User: The target is a bacterial winged helix-turn-helix domain-containing protein, possibly a single domain of it: MAMLEVKTIGDTAGLVWNFLRTNGESSLSTLEKKVEAPRSMVSMAVGWLAREGKIEVKDEKRAVRISLKEA

The starting design is a 74-residue minibinder: SNSEDDRNRNLLVEGALALLEIAGENGVSSRTVRRLRSRALEAERRRESVLVVKEIMGEAFWAIDEAMREAAAQ

The predicted pose of the binder on its target:
Amino acid sequence: MAMLEVKTIGDTAGLVWNFLRTNGESSLSTLEKKVEAPRSMVSMAVGWLAREGKIEVKDEKRAVRISLKEA
Amino acid sequence: SNSEDDRNRNLLVEGALALLEIAGENGVSSRTVRRLRSRALEAERRRESVLVVKEIMGEAFWAIDEAMREAAAQ
């Protein structure tokens, strides 16, 4: 049961990854609105991708932008 | 205005708090959960960079991995 929640975060991270691959750099609020998952799950999925080193998070003045890291 | 940065921070703090509930359910100690929760709430109160909250989430994910790994080894 507890394993299912962690798996769901990972699955949601795949959705976020695909969105960023298709649409490019996006804000967290755009991801929350466009990815078909609960708001907190999208935020946890962003944290998942960040820990895996797959995204860049830019905190520049008033904008927080999220993009895939180039390989 | 404070609106977009506040929204992004609040979204990440909400995610961090939800993740910490999951951590407690997966064998992370109550002491660790309370410590990270306090850091997340403080970051929200102080309006710290979202990068701080991202770091807290990374620590929470690491703690979950460690607890699950230790449980599997028993």

What does the site look like?

Expert: All structures and binding effects here are computed, not measured. The target offers a largely nonpolar surface, including helical residues L28, M44, G47 and W48 and strand residues V57 and V64, along with charged E5, R39, R51 and D59. The binder covers it with helices 1 and 3.

User: The first step is E4->D + V50->Y. Binder E4, in helix 1, grazes target R62, while V50, in helix 3, rests against target D59 and V64. Rate the pair as positive, negative or null for affinity.

Expert: Strongly negative, by prediction. The variant has no reliably modelled pose, so its contacts are unknown. Tyrosine may be too large for the valine's place against the target strands, though the two mutations are not separated. The start remains the working design.

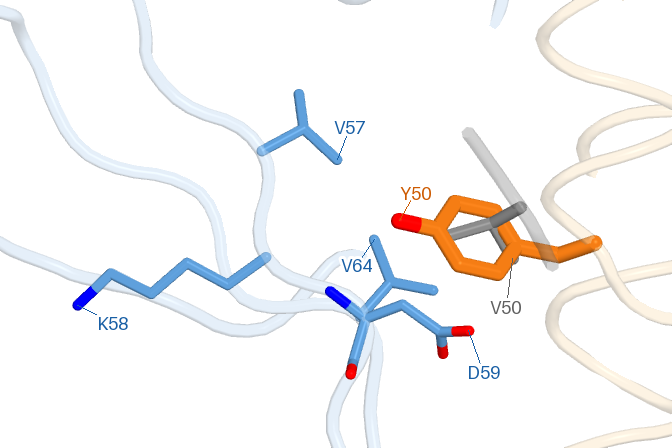
V50->Y is shown near target V57, K58, D59 and V64, with the old side chain gray, the new one orange and target residues blue. Throughout, dashed lines are the polar contacts of just the one model drawn; only those that persist from model to model count as bonds in the text.

User: Binder G15, in helix 1, lightly touches target S40, S43 and M44, and M57, in helix 3, lies against target M44 and G47. Does G15->L + M57->H sacrifice binding strength?

Expert: Yes, a great deal of predicted strength is lost, and both are dropped. No dependable bound arrangement emerges. Leucine may crowd a spot where the helices approach closely, and the more polar histidine may be a poor substitute for flexible methionine.

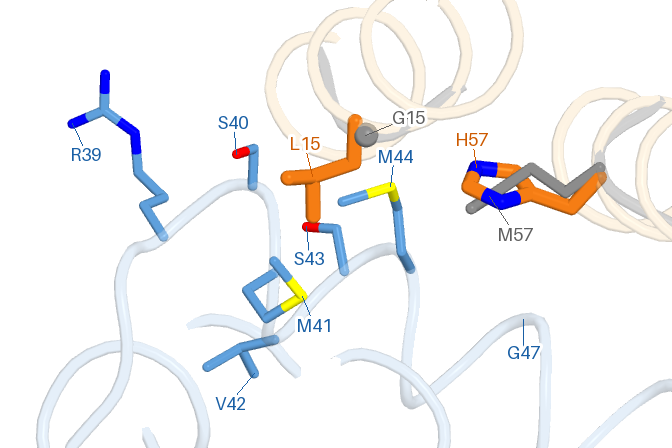
G15->L + M57->H is overlaid on the earlier design's pose, near target S40, S43, M44 and G47.

User: Binder N26, in helix 1, meets target A2, and W62, in helix 3, only brushes target R51. Does N26->V + W62->D improve complementarity?

Expert: Yes, predicted binding improves, and both join the working design. V26 keeps the A2 contact, D62 forms a salt bridge with R51, and binder M68 reaches target V6. Valine plausibly suits the nonpolar alanine, as aspartate suits the positive arginine, but either could supply the gain.

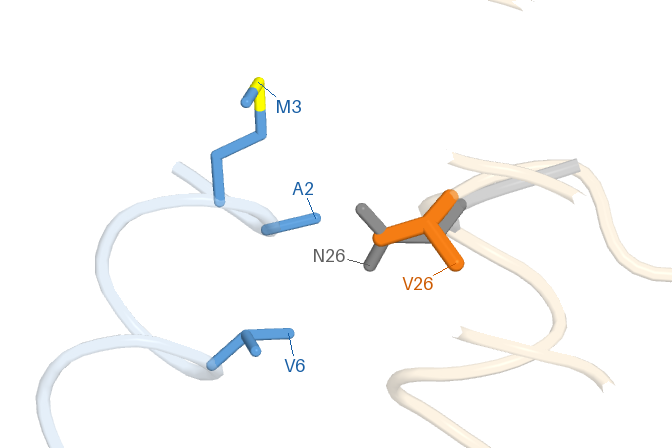
N26->V is shown beside target A2, M3 and V6.

User: Binder L12, in helix 1, touches target L28, and F61, in helix 3, nestles among target I9, G47, W48 and R51. Where does L12->Y + F61->I land relative to the working design?

Expert: Far below it in the predictions, so it is set aside. Y12 keeps L28 and adds target V46, but I61 loses I9 and G47. Isoleucine probably cannot span the surface that the flat ring covers, although the bulkier tyrosine may also contribute.

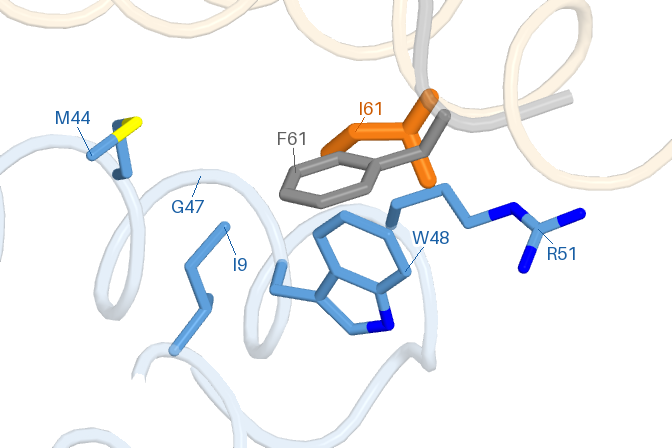
F61->I is shown among target I9, M44, G47, W48 and R51.

User: Binder K54, in helix 3, lies against target A50 and V57. How does K54->L rate for affinity?

Expert: Positive, the predictions say, and it is carried forward. L54 contacts V57 and gains no new partner at this step, so contacts alone do not explain the result. Leucine likely suits this nonpolar patch because it avoids the cost of partly burying a charge.

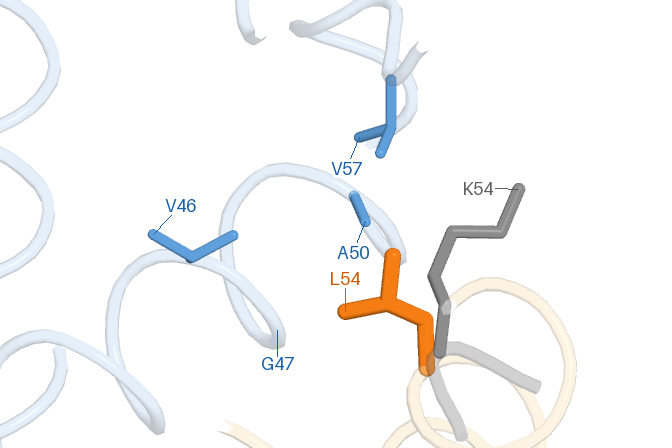
K54->L is shown with target V46, G47, A50 and V57.

User: Binder E14, in helix 1, forms a salt bridge with target R39. Does E14->K sacrifice strength?

Expert: No, predicted strength is preserved. K14 has no lasting target contact, which suggests that the bridge contributes little, as is common for ion pairs exposed to water. The working design keeps E14.

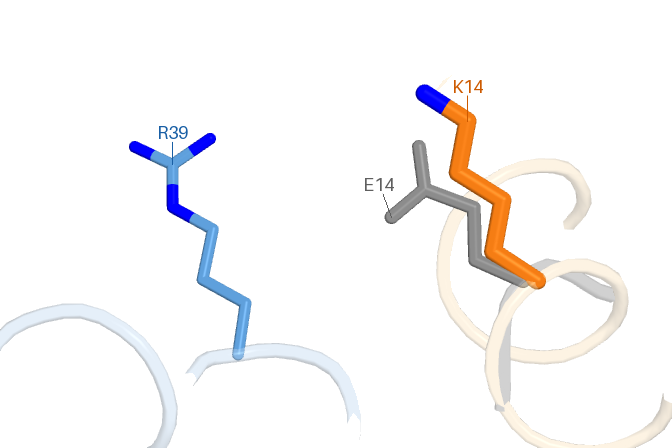
E14->K is shown with target R39.

User: In helix 1, binder N8 touches target L28 and V64 and hydrogen-bonds to S29. Binder L11 meets target L28, E32 and R39, with a backbone hydrogen bond to S43. Does N8->D + L11->F improve the fit?

Expert: Yes, modelled binding improves, and both are kept. D8 retains its packing and now hydrogen-bonds to the V64 backbone. F11 keeps leucine's contacts and also presses against target V42 and S43. Binder G15 gains a backbone hydrogen bond to S43, while M57 leaves target M44. The ring may fill this surface more fully, though its share is not isolated.

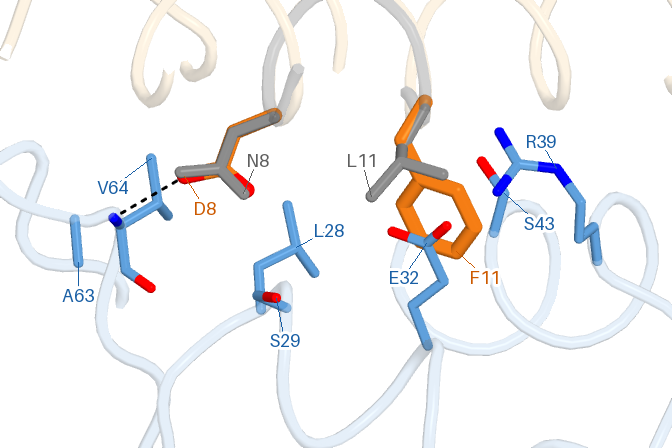
N8->D + L11->F is shown with target L28, S29, E32, R39, S43 and V64.

User: Binder E25, in helix 1, sits near the like-charged target E5, and G58, in helix 3, skims target R51. Where does E25->S + G58->K land?

Expert: On par in predicted binding, so neither is adopted. S25 removes the charge mismatch and K58 leans on R51, but binder M57 loses target G47. These effects may be small or may cancel.

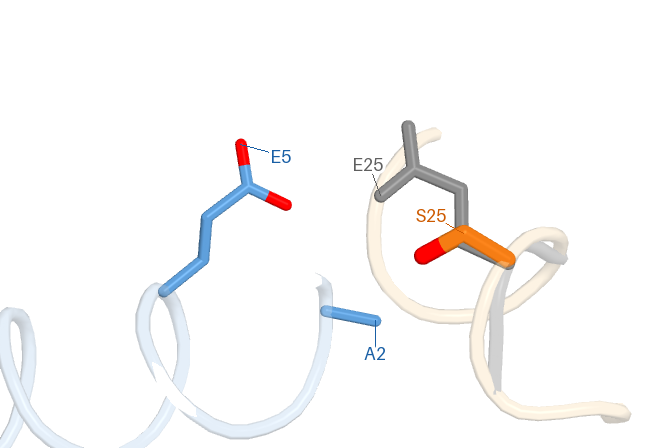
E25->S is shown near target A2 and E5.

User: Binder D5, in helix 1, lies near the negative target D59, and D65, in helix 3, pairs with target R51. Rate D5->K + D65->H for affinity.

Expert: Null, as computed, and the working design stands. K5 forms a salt bridge with D59, hydrogen-bonds to the target's E60 backbone and touches R62 and A63. H65 loses hold of R51, so one bridge may simply replace another.

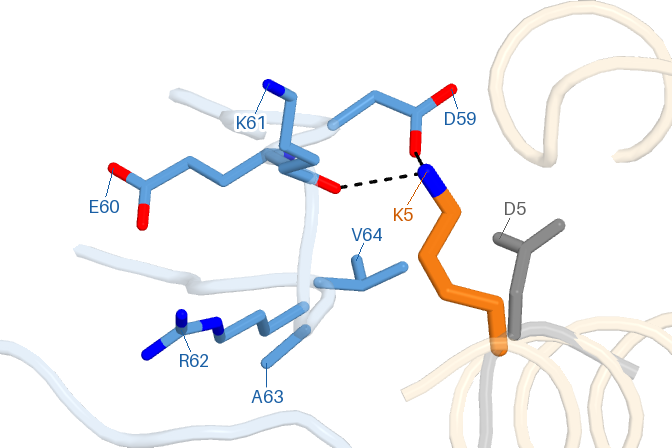
D5->K is shown beside the target stretch from D59 to V64.

User: Binder D8 contacts target L28 and V64, with a hydrogen bond to the latter's backbone, and E14 pairs with target R39. Does D8->I + E14->H cost binding strength?

Expert: No, strength is expected to hold, though neither is taken up. I8 touches target L28, S29 and V64 without the hydrogen bond, and H14 finds no steady partner. Nonpolar packing may compensate, or the lost polar contacts may matter little.

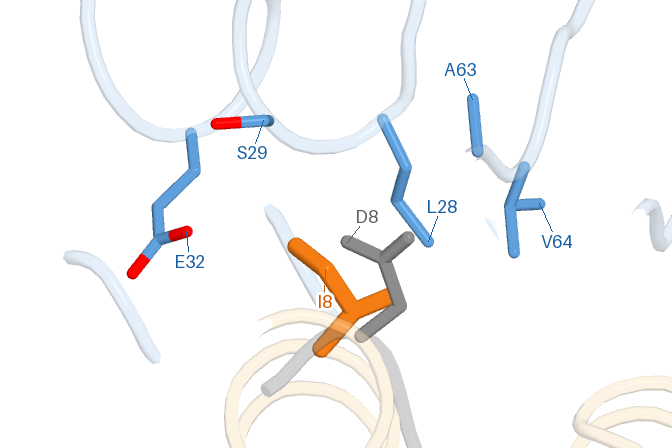
D8->I is shown with target L28, S29 and V64.

User: Binder S3, early in helix 1, has no stable target contact. Does S3->N improve complementarity?

Expert: No, predicted binding is unchanged. N3 makes no lasting contact either, probably because it lies outside the interface. S3 stays.

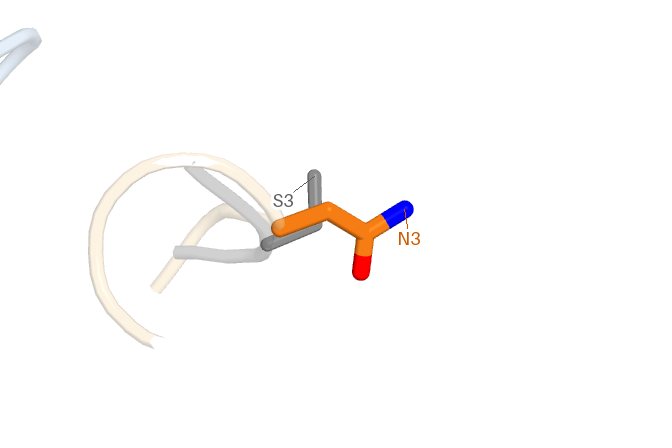
S3->N is shown with no target residue near enough to draw.

User: Binder R31 and A40, in helix 2, also lack steady target contacts. Where does R31->S + A40->V land?

Expert: Level with the working design in the predictions, and it is not kept. Neither new residue engages the target, consistent with helix 2 serving as structural support.

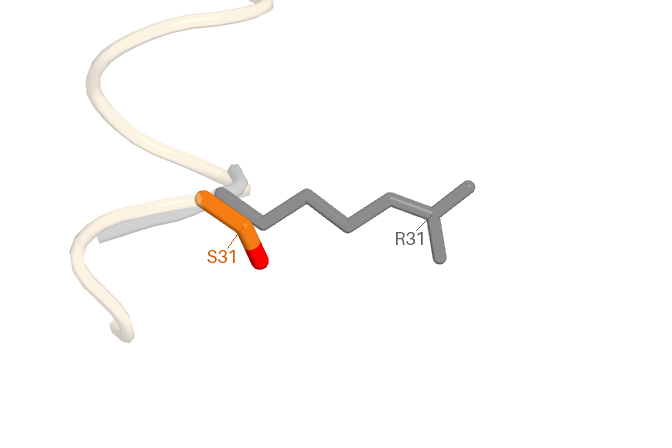
R31->S is shown with no target residue in drawing range.

User: In helix 3, binder L51 touches target V57, and D62 pairs with target R51. Is L51->F + D62->Q positive, negative or null for affinity?

Expert: Null, by prediction, so L51 and D62 remain. F51 adds target D59, and Q62 hydrogen-bonds to R51, while binder S49 loses its hydrogen bond to D59. The added packing may offset the losses.

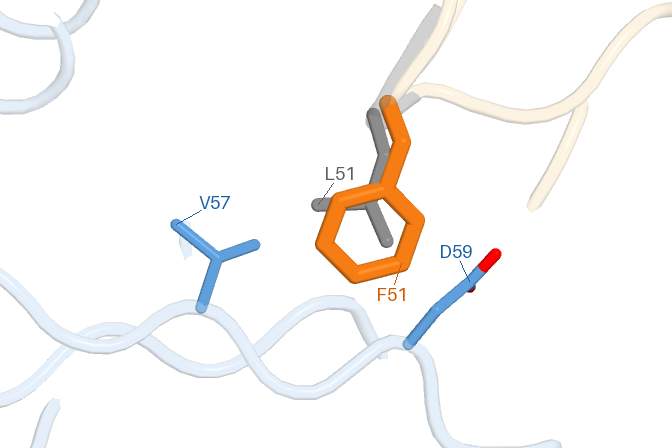
L51->F is shown beside target V57 and D59.

User: In helix 1, binder A18 rests on target M44, and E25 lies near target E5. Does A18->R + E25->R sacrifice strength?

Expert: No, computed strength is preserved. Both arginines form salt bridges with E5, and R18 touches target S40 and M44. The cost of ordering long side chains and stripping their water may cancel the attraction. Neither is retained.

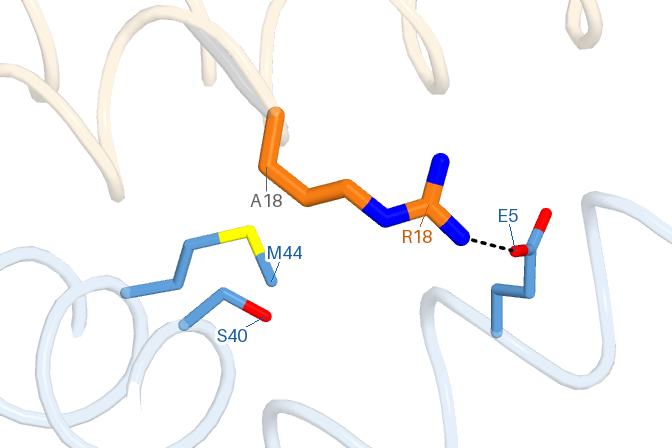
A18->R is shown with target E5, S40 and M44.

User: Binder G15 makes a backbone hydrogen bond to target S43, and A18 touches target M44. Does G15->W + A18->Y improve the interface?

Expert: No, predicted binding worsens, and both are discarded. W15 lies against target S40 and S43, and Y18 adds a hydrogen bond to target E5. However, binder F11 loses target L28 and E32, and binder D8 loses its backbone partner at target V64. Bulk at position 15 may push helix 1 out of place.

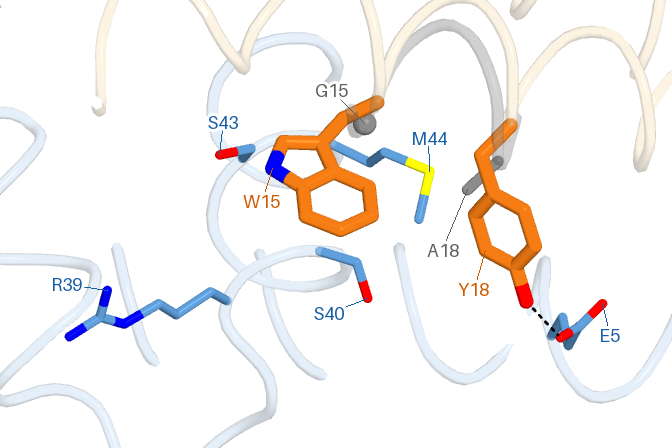
G15->W + A18->Y is shown near target E5, S40, S43 and M44.

User: Where does G15->Q + D65->Y land, given binder G15's bond to target S43 and binder D65's bridge to target R51?

Expert: Below the working design in predicted binding, so it is dropped. Q15 meets target S40, S43 and M44, while Y65 has no steady partner. Binder D8 again loses its hydrogen bond, and F11 loses target L28 and V42. Because an earlier step gives up the D65 bridge without net harm, crowding at position 15 is the likelier cause.

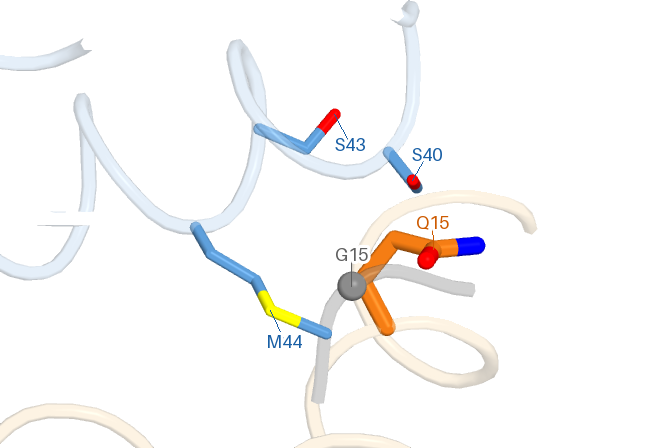
G15->Q is shown with target S40, S43 and M44.

User: Binder D8 touches target L28 and V64 and bonds to the V64 backbone, while G58 grazes target R51. Rate D8->G + G58->A for affinity.

Expert: Null, as modelled, and neither is carried forward. G8 hardly reaches its neighbours, while A58 settles against R51. The side chain at position 8 seems dispensable, unless alanine makes up for it.

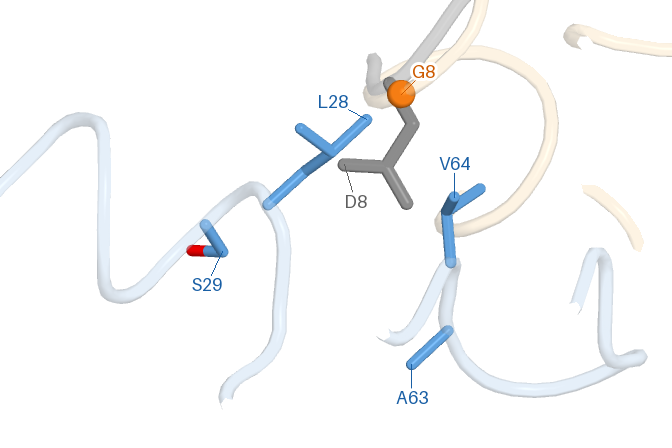
D8->G is shown near target L28, S29, A63 and V64.

User: Binder D8 has those same contacts, and F61 sits among target I9, G47, W48 and R51. Does D8->F + F61->W sacrifice binding strength?

Expert: Yes, predicted strength falls, and the working design is unchanged. F8 keeps the packing without the hydrogen bond, W61 loses G47, and binder L12, V26 and V50 each lose a contact. Since position 8 tolerates other residues, the larger ring at 61 is the main suspect, though F8 could also crowd the site.

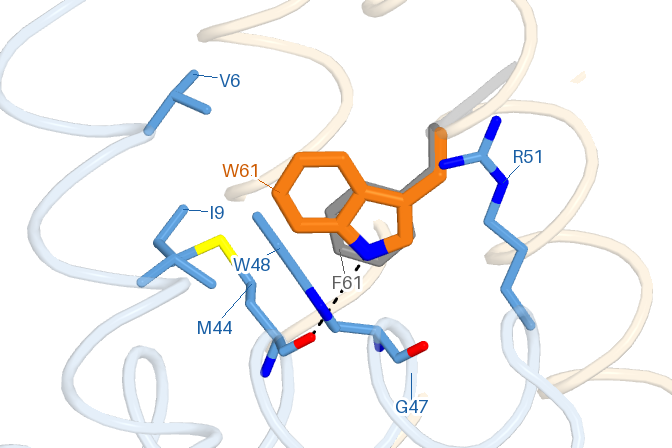
F61->W is shown among target I9, G47, W48 and R51.

User: Which design is best overall?

Expert: The one carrying N8->D + L11->F + N26->V + K54->L + W62->D, which has a confidently modelled interface and is predicted to bind far better than the start: SNSEDDRDRNFLVEGALALLEIAGEVGVSSRTVRRLRSRALEAERRRESVLVVLEIMGEAFDAIDEAMREAAAQ

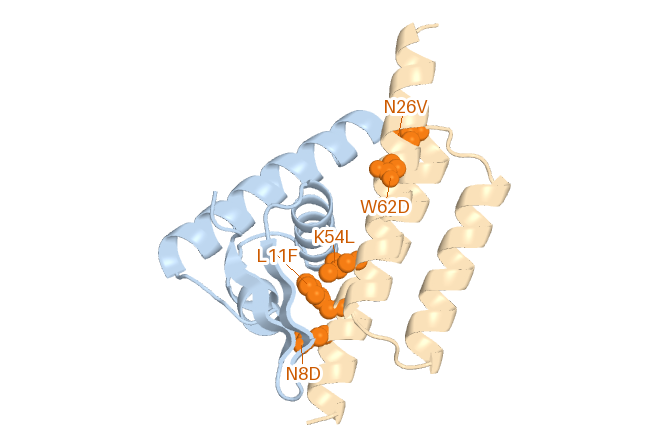
The whole complex is shown with the target pale blue, the binder pale orange and side chains that differ from the start as orange spheres.

User: What does this target want from a binder?

Expert: The predictions favor closely fitted nonpolar packing from two helices. On helix 1, that means F11 against target L28, R39, V42 and S43, glycine at 15 beside S43, and A18, L19 and I22 over target M44. On helix 3, it means compact V50 by target V64, L54 on target V46, A50 and V57, and F61 across target I9, G47, W48 and R51. Of the retained mutations, only K54->L shows its benefit alone.

Around that core, the favored design places V26 by target A2 and D62 by target R51, while binder positions 8, 14 and 25 accept varied side chains. Extra salt bridges bring no clear predicted gain. The predictions argue against bulk at binder positions 15 and 50 and against replacing F61 with isoleucine or tryptophan, although each of those warnings rests on paired mutations.